The starting design was a nanobody set against a helical surface of the flagellar protein FlgN from a Deltaproteobacteria bacterium, gripping it with the CDR2 and CDR3 loops. Nothing was measured in a lab: the structures were predicted, and each effect was judged from the computed interface.

Target sequence: MQQLIGLLERKNLCFRSFNKLCQDFLDDIAKGEAGNLEVFQKRRKGLISVLEQLEFEVSNFLNGMVPDAEIPREVRTKVDLLLREKDSIVKSILDLDLQILAYIDRMKDETIQKLQSLQSGRRTVGAYRSPMDTVEAAEGTKILDHEA

Starting nanobody: QVQLVESGGGSVQAGGSLRLSCAASGSLSSFEVLGWFRQAPGKEREGVAALLIEFGVTYYADSVKGRFTVSLDNAKNTVYLQMNSLKPEDTALYYCAADKDFDGDAFSTDEYDYWGQGTQVTVSA

Here is the predicted structure of the unmutated complex.
Amino acid sequence: MQQLIGLLERKNLCFRSFNKLCQDFLDDIAKGEAGNLEVFQKRRKGLISVLEQLEFEVSNFLNGMVPDAEIPREVRTKVDLLLREKDSIVKSILDLDLQILAYIDRMKDETIQKLQSLQSGRRTVGAYRSPMDTVEAAEGTKILDHEA
Amino acid sequence: QVQLVESGGGSVQAGGSLRLSCAASGSLSSFEVLGWFRQAPGKEREGVAALLIEFGVTYYADSVKGRFTVSLDNAKNTVYLQMNSLKPEDTALYYCAADKDFDGDAFSTDEYDYWGQGTQVTVSA
């Protein structure tokens, strides 16, 4: 049972590192700095790989347990606390990840709209043009979400 | 600058055991990942085992799972590879490697900035 507690503690350590990584990236963006997306994604991939391995080890431990084994109250209490901490950290990570994805999507949309504005300007010069209020609705140049 | 030096290589008959050591001139605990690689004649260098220090996570190539164990002794600043049930196909030059960043691929040679010179392991049929 101490092995399980140790595994869960290491998972929470990894989740806290993940949360810090996300927060640091967003903090850099808030300062007006372009975040280094490549470095962020590399580090994120590494933390996910660690979490996957720890989950595998937890599953192996649980599959090796005797089904009717009595688990001491102190162990159950400690495990519950660790799982509650995990749930709290994961909620924070998911919120931060959504904010990061929104930033990435905004940068993609700005690039696409900039390219479309340059193309539209060429069309305006070469085509018959209405005065003022040429409202080509620049709606929905992107409809579907894609992995960022 | 950290330098890595392997030792413990040698010749052994199939079924035997060897323990490789990798000593560092600087603190190994300052790295995120420690790895063991091997290269047989005429083949590409391949990952064997890795240890992520902070999280205590280990990775093993399928060909060595259950036979090899990677460990770190912080007091001696040394990483070990315990090799049991050795087979002739384990014959190779074995390298210790380390890096400060982990990208999720423990067995990519590009992952590692610091390398030892290698120690030869030969397993007779």
């Amino acid at each position: 049972m101490q092995q399980l507690i140790g595994l869960l503690e290491r998972k929470n350590l990894c989740f806290r590192s993940f949360n810090k990584l996300c927060q640091d990236f967003l903090d850099d963006i808030a300062k007006g700095e372009a975040g280094n997306l490549e470095v962020f994604q590399k580090r994120r991939k590494g933390l996910i790989s660690v979490l996957e391995q720890l989950e595998f080890e937890v599953s192996n431990f649980l599959n090796g347990m005797v089904p009717d084994a009595e688990i001491p109250r102190e162990v159950r209490t400690k495990v519950d606390l660790l799982l509650r901490e995990k749930d709290s950290i994961v909620k924070s990570i998911l919120d931060l990840d959504l904010q990061i994805l929104a930033y990435i999507d905004r940068m993609k949309d700005e690039t696409i709209q900039k390219l479309q504005s340059l193309q539209s300007g060429r069309r305006t010069v070469g085509a018959y043009r209405s005065p003022m209020d040429t409202v080509e609705a620049a709606e929905g140049t992107k409809i579907l979400d894609h992995e960022a | 600058q950290v330098q890595l030096v392997e030792s413990g290589g040698g010749s052994v008959q199939a079924g035997g055991s060897l323990r490789l050591s990798c000593a560092a001139s600087g603190s190994l605990s300052s790295f995120e990942v420690l790895g063991w690689f091997r290269q047989a004649p005429g083949k590409e260098r391949e990952g064997v085992a890795a240890l992520l220090i902070e999280f205590g996570v280990t990775y093993y190539a399928d060909s060595v799972k259950g036979r090899f164990t990677v460990s770190l002794d912080n007091a001696k600043n040394t990483v070990y590879l315990q090799m049991n049930s050795l087979k002739p196909e384990d014959t190779a030059l074995y390298y210790c490697a380390a890096d400060k960043d982990f990208d999720g691929d423990a067995f990519s040679t590009d992952e590692y900035d610091y390398w030892g010179q290698g120690t030869q392991v030969t397993v007779s049929a």

Numbering runs sequentially along each chain, not by an antibody scheme. In CDR2, Phe55 lay against the target's Leu13, Cys14, Ser17, Leu47 and Val50, while its backbone and that of Gly56 hydrogen-bonded to target Arg10. The binder's Leu52 and Val57 also met Val50, and its Thr58 and Tyr59 reached target Gln53, with Tyr59 also bonding to target Ser49. In CDR3, Phe102 covered the target's Gly46 and Val50, Asp103 leaned on its Lys42, and the Gly104 backbone bonded to its Ser49.

Each candidate carried swaps in the binder and was compared with the baseline, the best design up to then.

G104N, in CDR3, was predicted to diminish binding sharply. Gly104 had hydrogen-bonded to target Ser49, but with asparagine the model could not place the binder reliably. Glycine allows close approach and unusual backbone angles, and either might have mattered. The starting design remained the baseline.

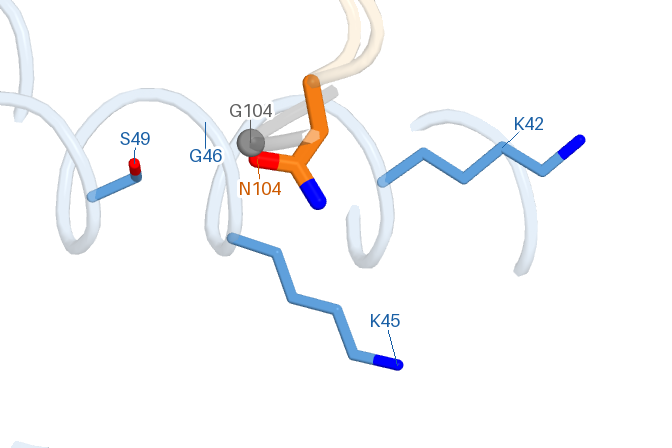
G104N near target Lys42, Lys45, Gly46 and Ser49, with the old side chain in gray, the new one in orange and target residues in blue. In every panel, a dashed line is a polar contact in that particular model; the text counts only contacts that most of the models share.

The CDR2 pair F55L and V57I came out far behind in the prediction and was dropped. No dependable binding arrangement emerged. Leucine may have covered less of the target patch around Leu13 and Leu47 than the ring did, or isoleucine may have crowded target Val50 and Leu54. The swaps came together, so neither could be singled out.

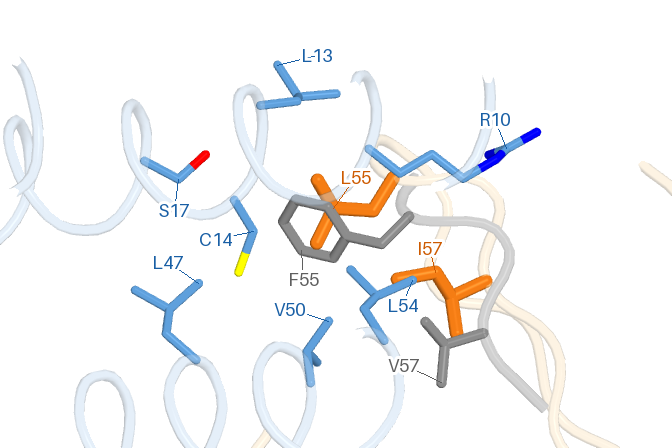
F55L and V57I with target Arg10, Leu13, Cys14, Ser17, Leu47, Val50 and Leu54.

Together, K100E and D103G in CDR3 were expected to enhance affinity. Position 100 made no lasting contact as either residue. Where Asp103 had rested on target Lys42, glycine only grazed Lys42, Lys45 and Gly46. The binder's Asp99 gained a salt bridge to Lys42, while Thr58 lost its backbone bond to target Gln53. The loop may have resettled more favorably against this positively charged stretch, though the credit could not be divided. Both swaps entered the baseline.

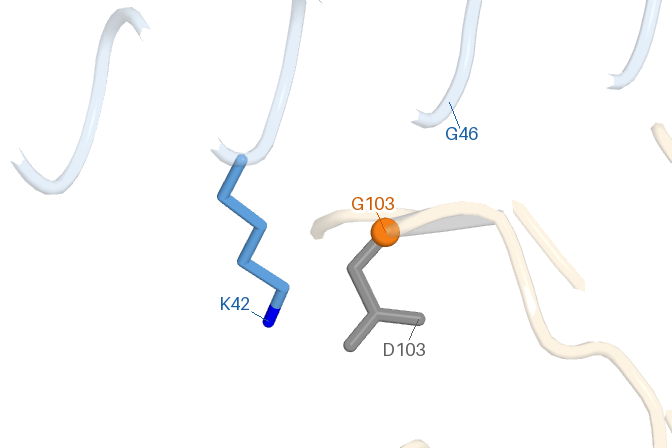
D103G beside target Lys42 and Gly46.

I53P, in CDR2, came out ahead in the prediction and was kept too. Neither isoleucine nor proline held on to the target, and the binder's Leu52 and Val57 actually loosened from target Val50, so the contacts did not explain the gain. Proline restricts the backbone and may have steadied a useful loop shape.

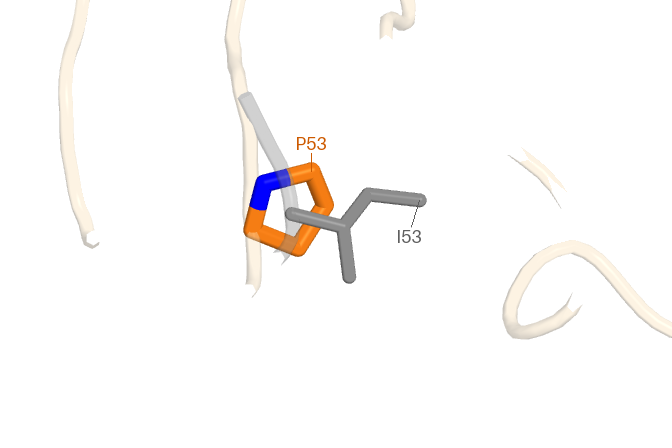
I53P, with no target residue close enough to draw.

With T58V, predicted binding was essentially unchanged. This CDR2 position only brushed target Gln53 before and after, so trading a hydroxyl for a methyl group seemed to matter little. The baseline kept threonine.

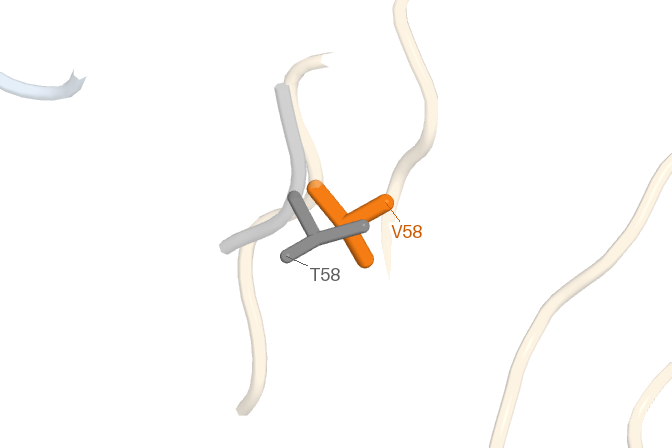
T58V, with no target residue near enough to be shown.

D101N came out about level in the prediction and was not adopted. In the baseline, CDR3's Asp101 lay against target Arg43 and formed a salt bridge with it. Asparagine, similar in shape but neutral, kept the contact without the bridge, suggesting that this charge pair was dispensable.

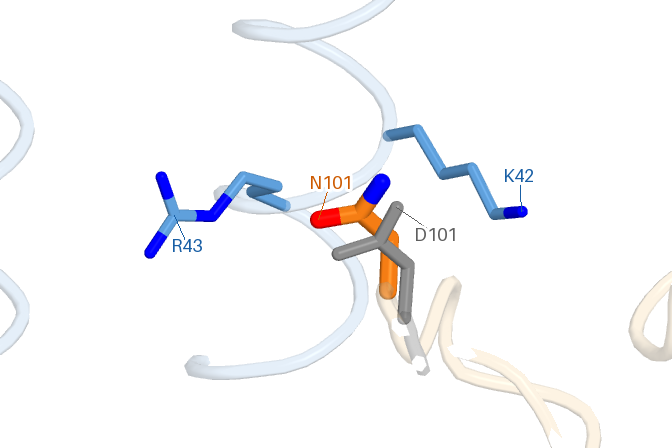
D101N beside target Lys42 and Arg43.

Combining D101N with G104L was expected to reduce affinity greatly, and the pair was discarded. The model found no trustworthy placement for a binder that had previously engaged target Arg43 and Ser49 through these positions. Because D101N alone had been neutral, the leucine replacing Gly104 was the likely cause.

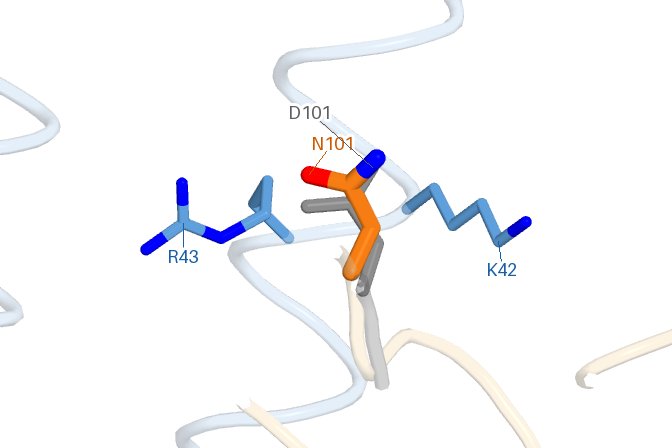
The D101N swap of this pair, with target Lys42 and Arg43.

D101P with G103K fell far behind in the prediction. Proline gave up the salt bridge to target Arg43 and scarcely reached that residue, while Lys103 pressed against target Lys42. A new salt bridge from the binder's Glu32 to Arg43 did not compensate. Since losing Asp101's charge had been tolerated, a distorted loop or repulsion between the lysines seemed more plausible. Neither swap was kept.

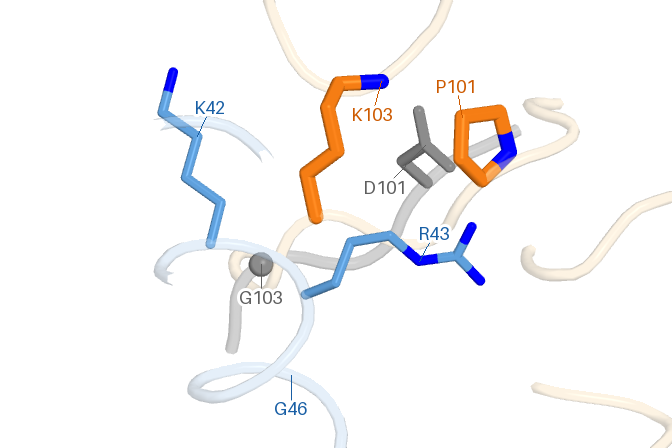
G103K and D101P with target Lys42, Arg43 and Gly46.

F55Y left the expected affinity about where it was. Tyrosine preserved the ring's contacts and the backbone bond to target Arg10, and added a hydrogen bond to target Ser17. Such a bond can bring little net gain, because both partners must give up bonds to water. Phe55 stayed.

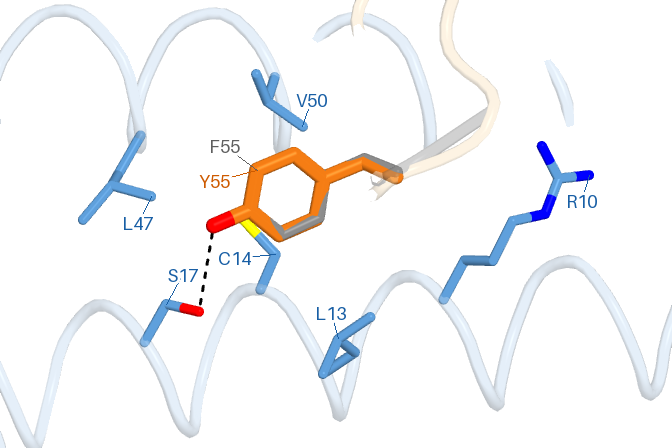
F55Y among target Arg10, Leu13, Cys14, Ser17, Leu47 and Val50.

The CDR2 swap Y59N was predicted to diminish binding and was set aside. Tyr59 had lain against target Gln53 and hydrogen-bonded to Ser49, including its backbone. The shorter asparagine only bonded to Gln53. Elsewhere, the binder's Glu32 paired with target Arg43 and its Glu54 bonded to target Ser17, but these apparently could not replace the tyrosine's reach and broad face.

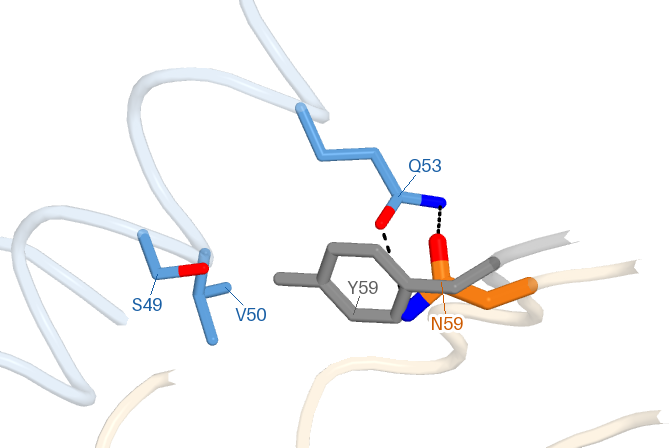
Y59N with target Ser49, Val50 and Gln53.

For G56D with G104W, the prediction was a large reduction in affinity. Asp56 retained the backbone bond to target Arg10 and added side-chain contact and a salt bridge there. Trp104 lay against target Lys45 but lost the Ser49 bond, while the binder's Gly103 gained a backbone bond to target Gly46. Earlier results made tryptophan the likelier culprit, although G56D was not tested alone. The baseline stood.

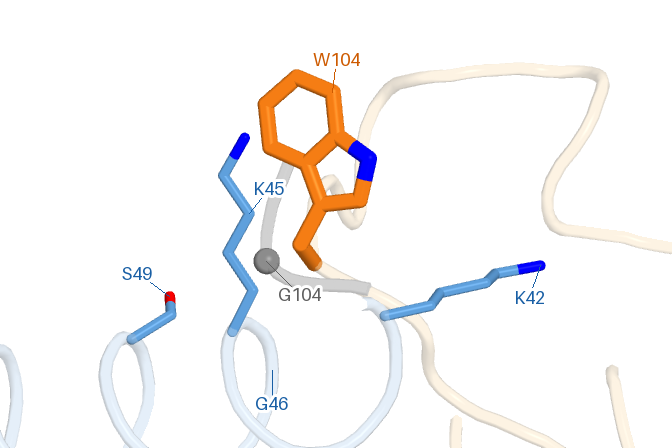
G104W with target Lys42, Lys45, Gly46 and Ser49.

L52V, in CDR2, was predicted to boost binding. The baseline's Leu52 had only skimmed target Val50, whereas valine sat firmly against it, and the binder's Val57 regained its contact there too. The shorter, branched side chain probably let the loop close more snugly over this hydrophobic spot. The candidate became the baseline.

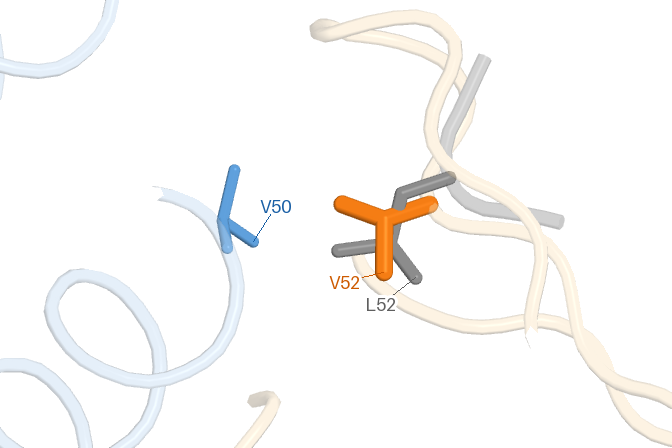
L52V beside target Val50.

S30D, in CDR1, made no appreciable difference to predicted binding. Neither serine nor aspartate engaged the target consistently, so the added charge had no evident partner there. It was not carried forward.

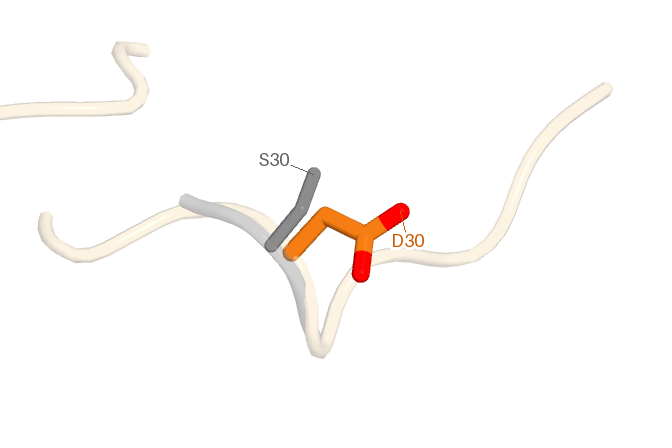
S30D, with no target residue within drawing range.

The CDR3 swaps T109E and D110E finished roughly even with the baseline in the prediction and were left out. Both positions stayed off the interface before and after. As with S30D, negative charge away from the contact surface seemed to offer nothing.

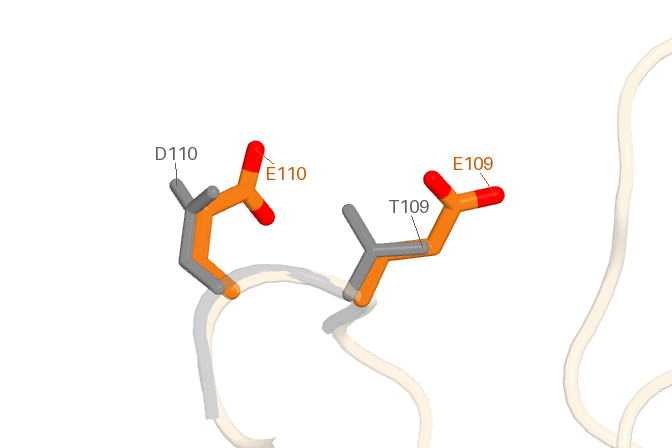
T109E and D110E, with no target residue close enough to draw.

V57Y was expected to reduce affinity. Valine had nestled against the target's Val50, Gln53 and Leu54. Tyrosine still met Gln53 and Leu54, reached target Glu57 and hydrogen-bonded to Gln53 and Glu57, but it left Val50. The binder's Val52 also lost Val50 and Tyr59 lost its bonds to target Ser49, although Asp101 gained contact with target Arg43. The bulky ring appeared to displace CDR2 from its seat, and valine was retained.

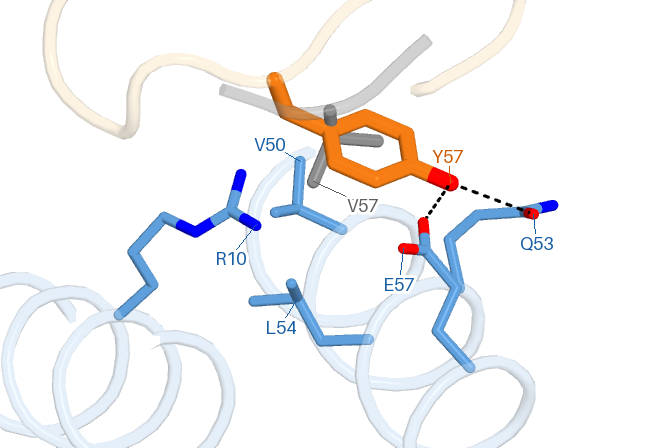
V57Y with target Arg10, Val50, Gln53, Leu54 and Glu57.

G104Q came out behind in the prediction and was not kept. Glutamine rested on target Lys45, and the backbone bond to target Ser49 disappeared. The penalty was milder than with asparagine, so size alone was not the explanation. Polar or hydrophobic, every replacement tried here appeared in a losing candidate, which suggested that the loop depended on glycine itself.

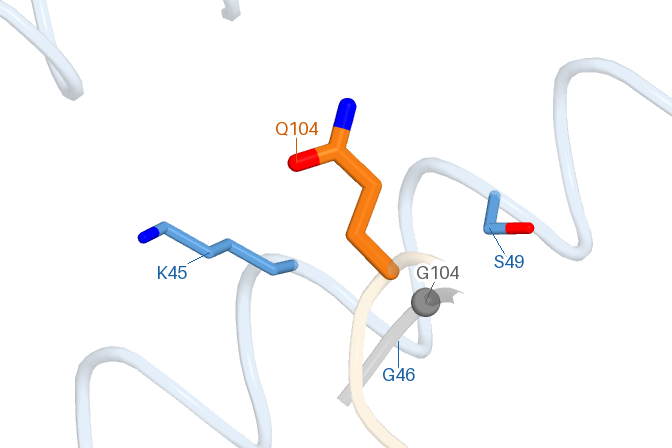
G104Q with target Lys45, Gly46 and Ser49.

The best design overall carried L52V, I53P, K100E and D103G. It came out far ahead of the start in the prediction, with a confidently modelled interface.

Final nanobody: QVQLVESGGGSVQAGGSLRLSCAASGSLSSFEVLGWFRQAPGKEREGVAALVPEFGVTYYADSVKGRFTVSLDNAKNTVYLQMNSLKPEDTALYYCAADEDFGGDAFSTDEYDYWGQGTQVTVSA

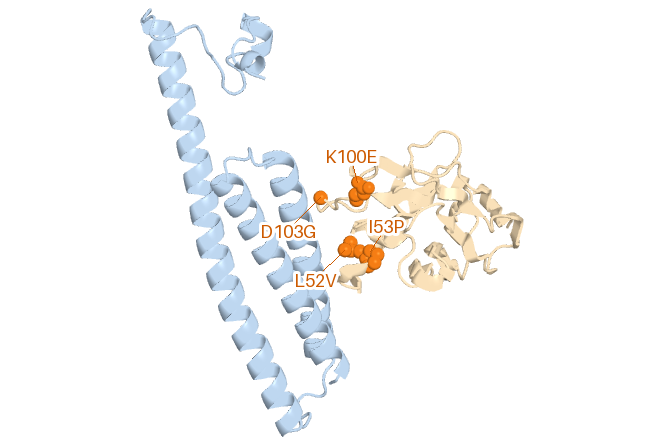
The whole final complex, with the target in pale blue, the binder in pale orange and side chains that differ from the start as orange spheres.

Against this target, the predictions favored a close hydrophobic fit around its Val50, made by compact valines at binder positions 52 and 57 together with Phe55 and Phe102. Phenylalanine or tyrosine served equally at 55, and proline at 53 helped without touching the target. Binder Tyr59 and Gly104 anchored target Ser49, while the backbone at 55 and 56 held target Arg10. The target's Lys42 and Arg43 were met by an acidic CDR3, through Asp99 and Asp101, though the charge at 101 was optional, and Glu100 with Gly103 was favored as a pair.

The predictions argued against replacing binder Gly104, putting a bulky ring at 57 or shortening Tyr59 to asparagine, and against the combinations of Leu55 with Ile57 and Pro101 with Lys103. New hydrogen bonds and salt bridges did not make up for disturbing the existing fit.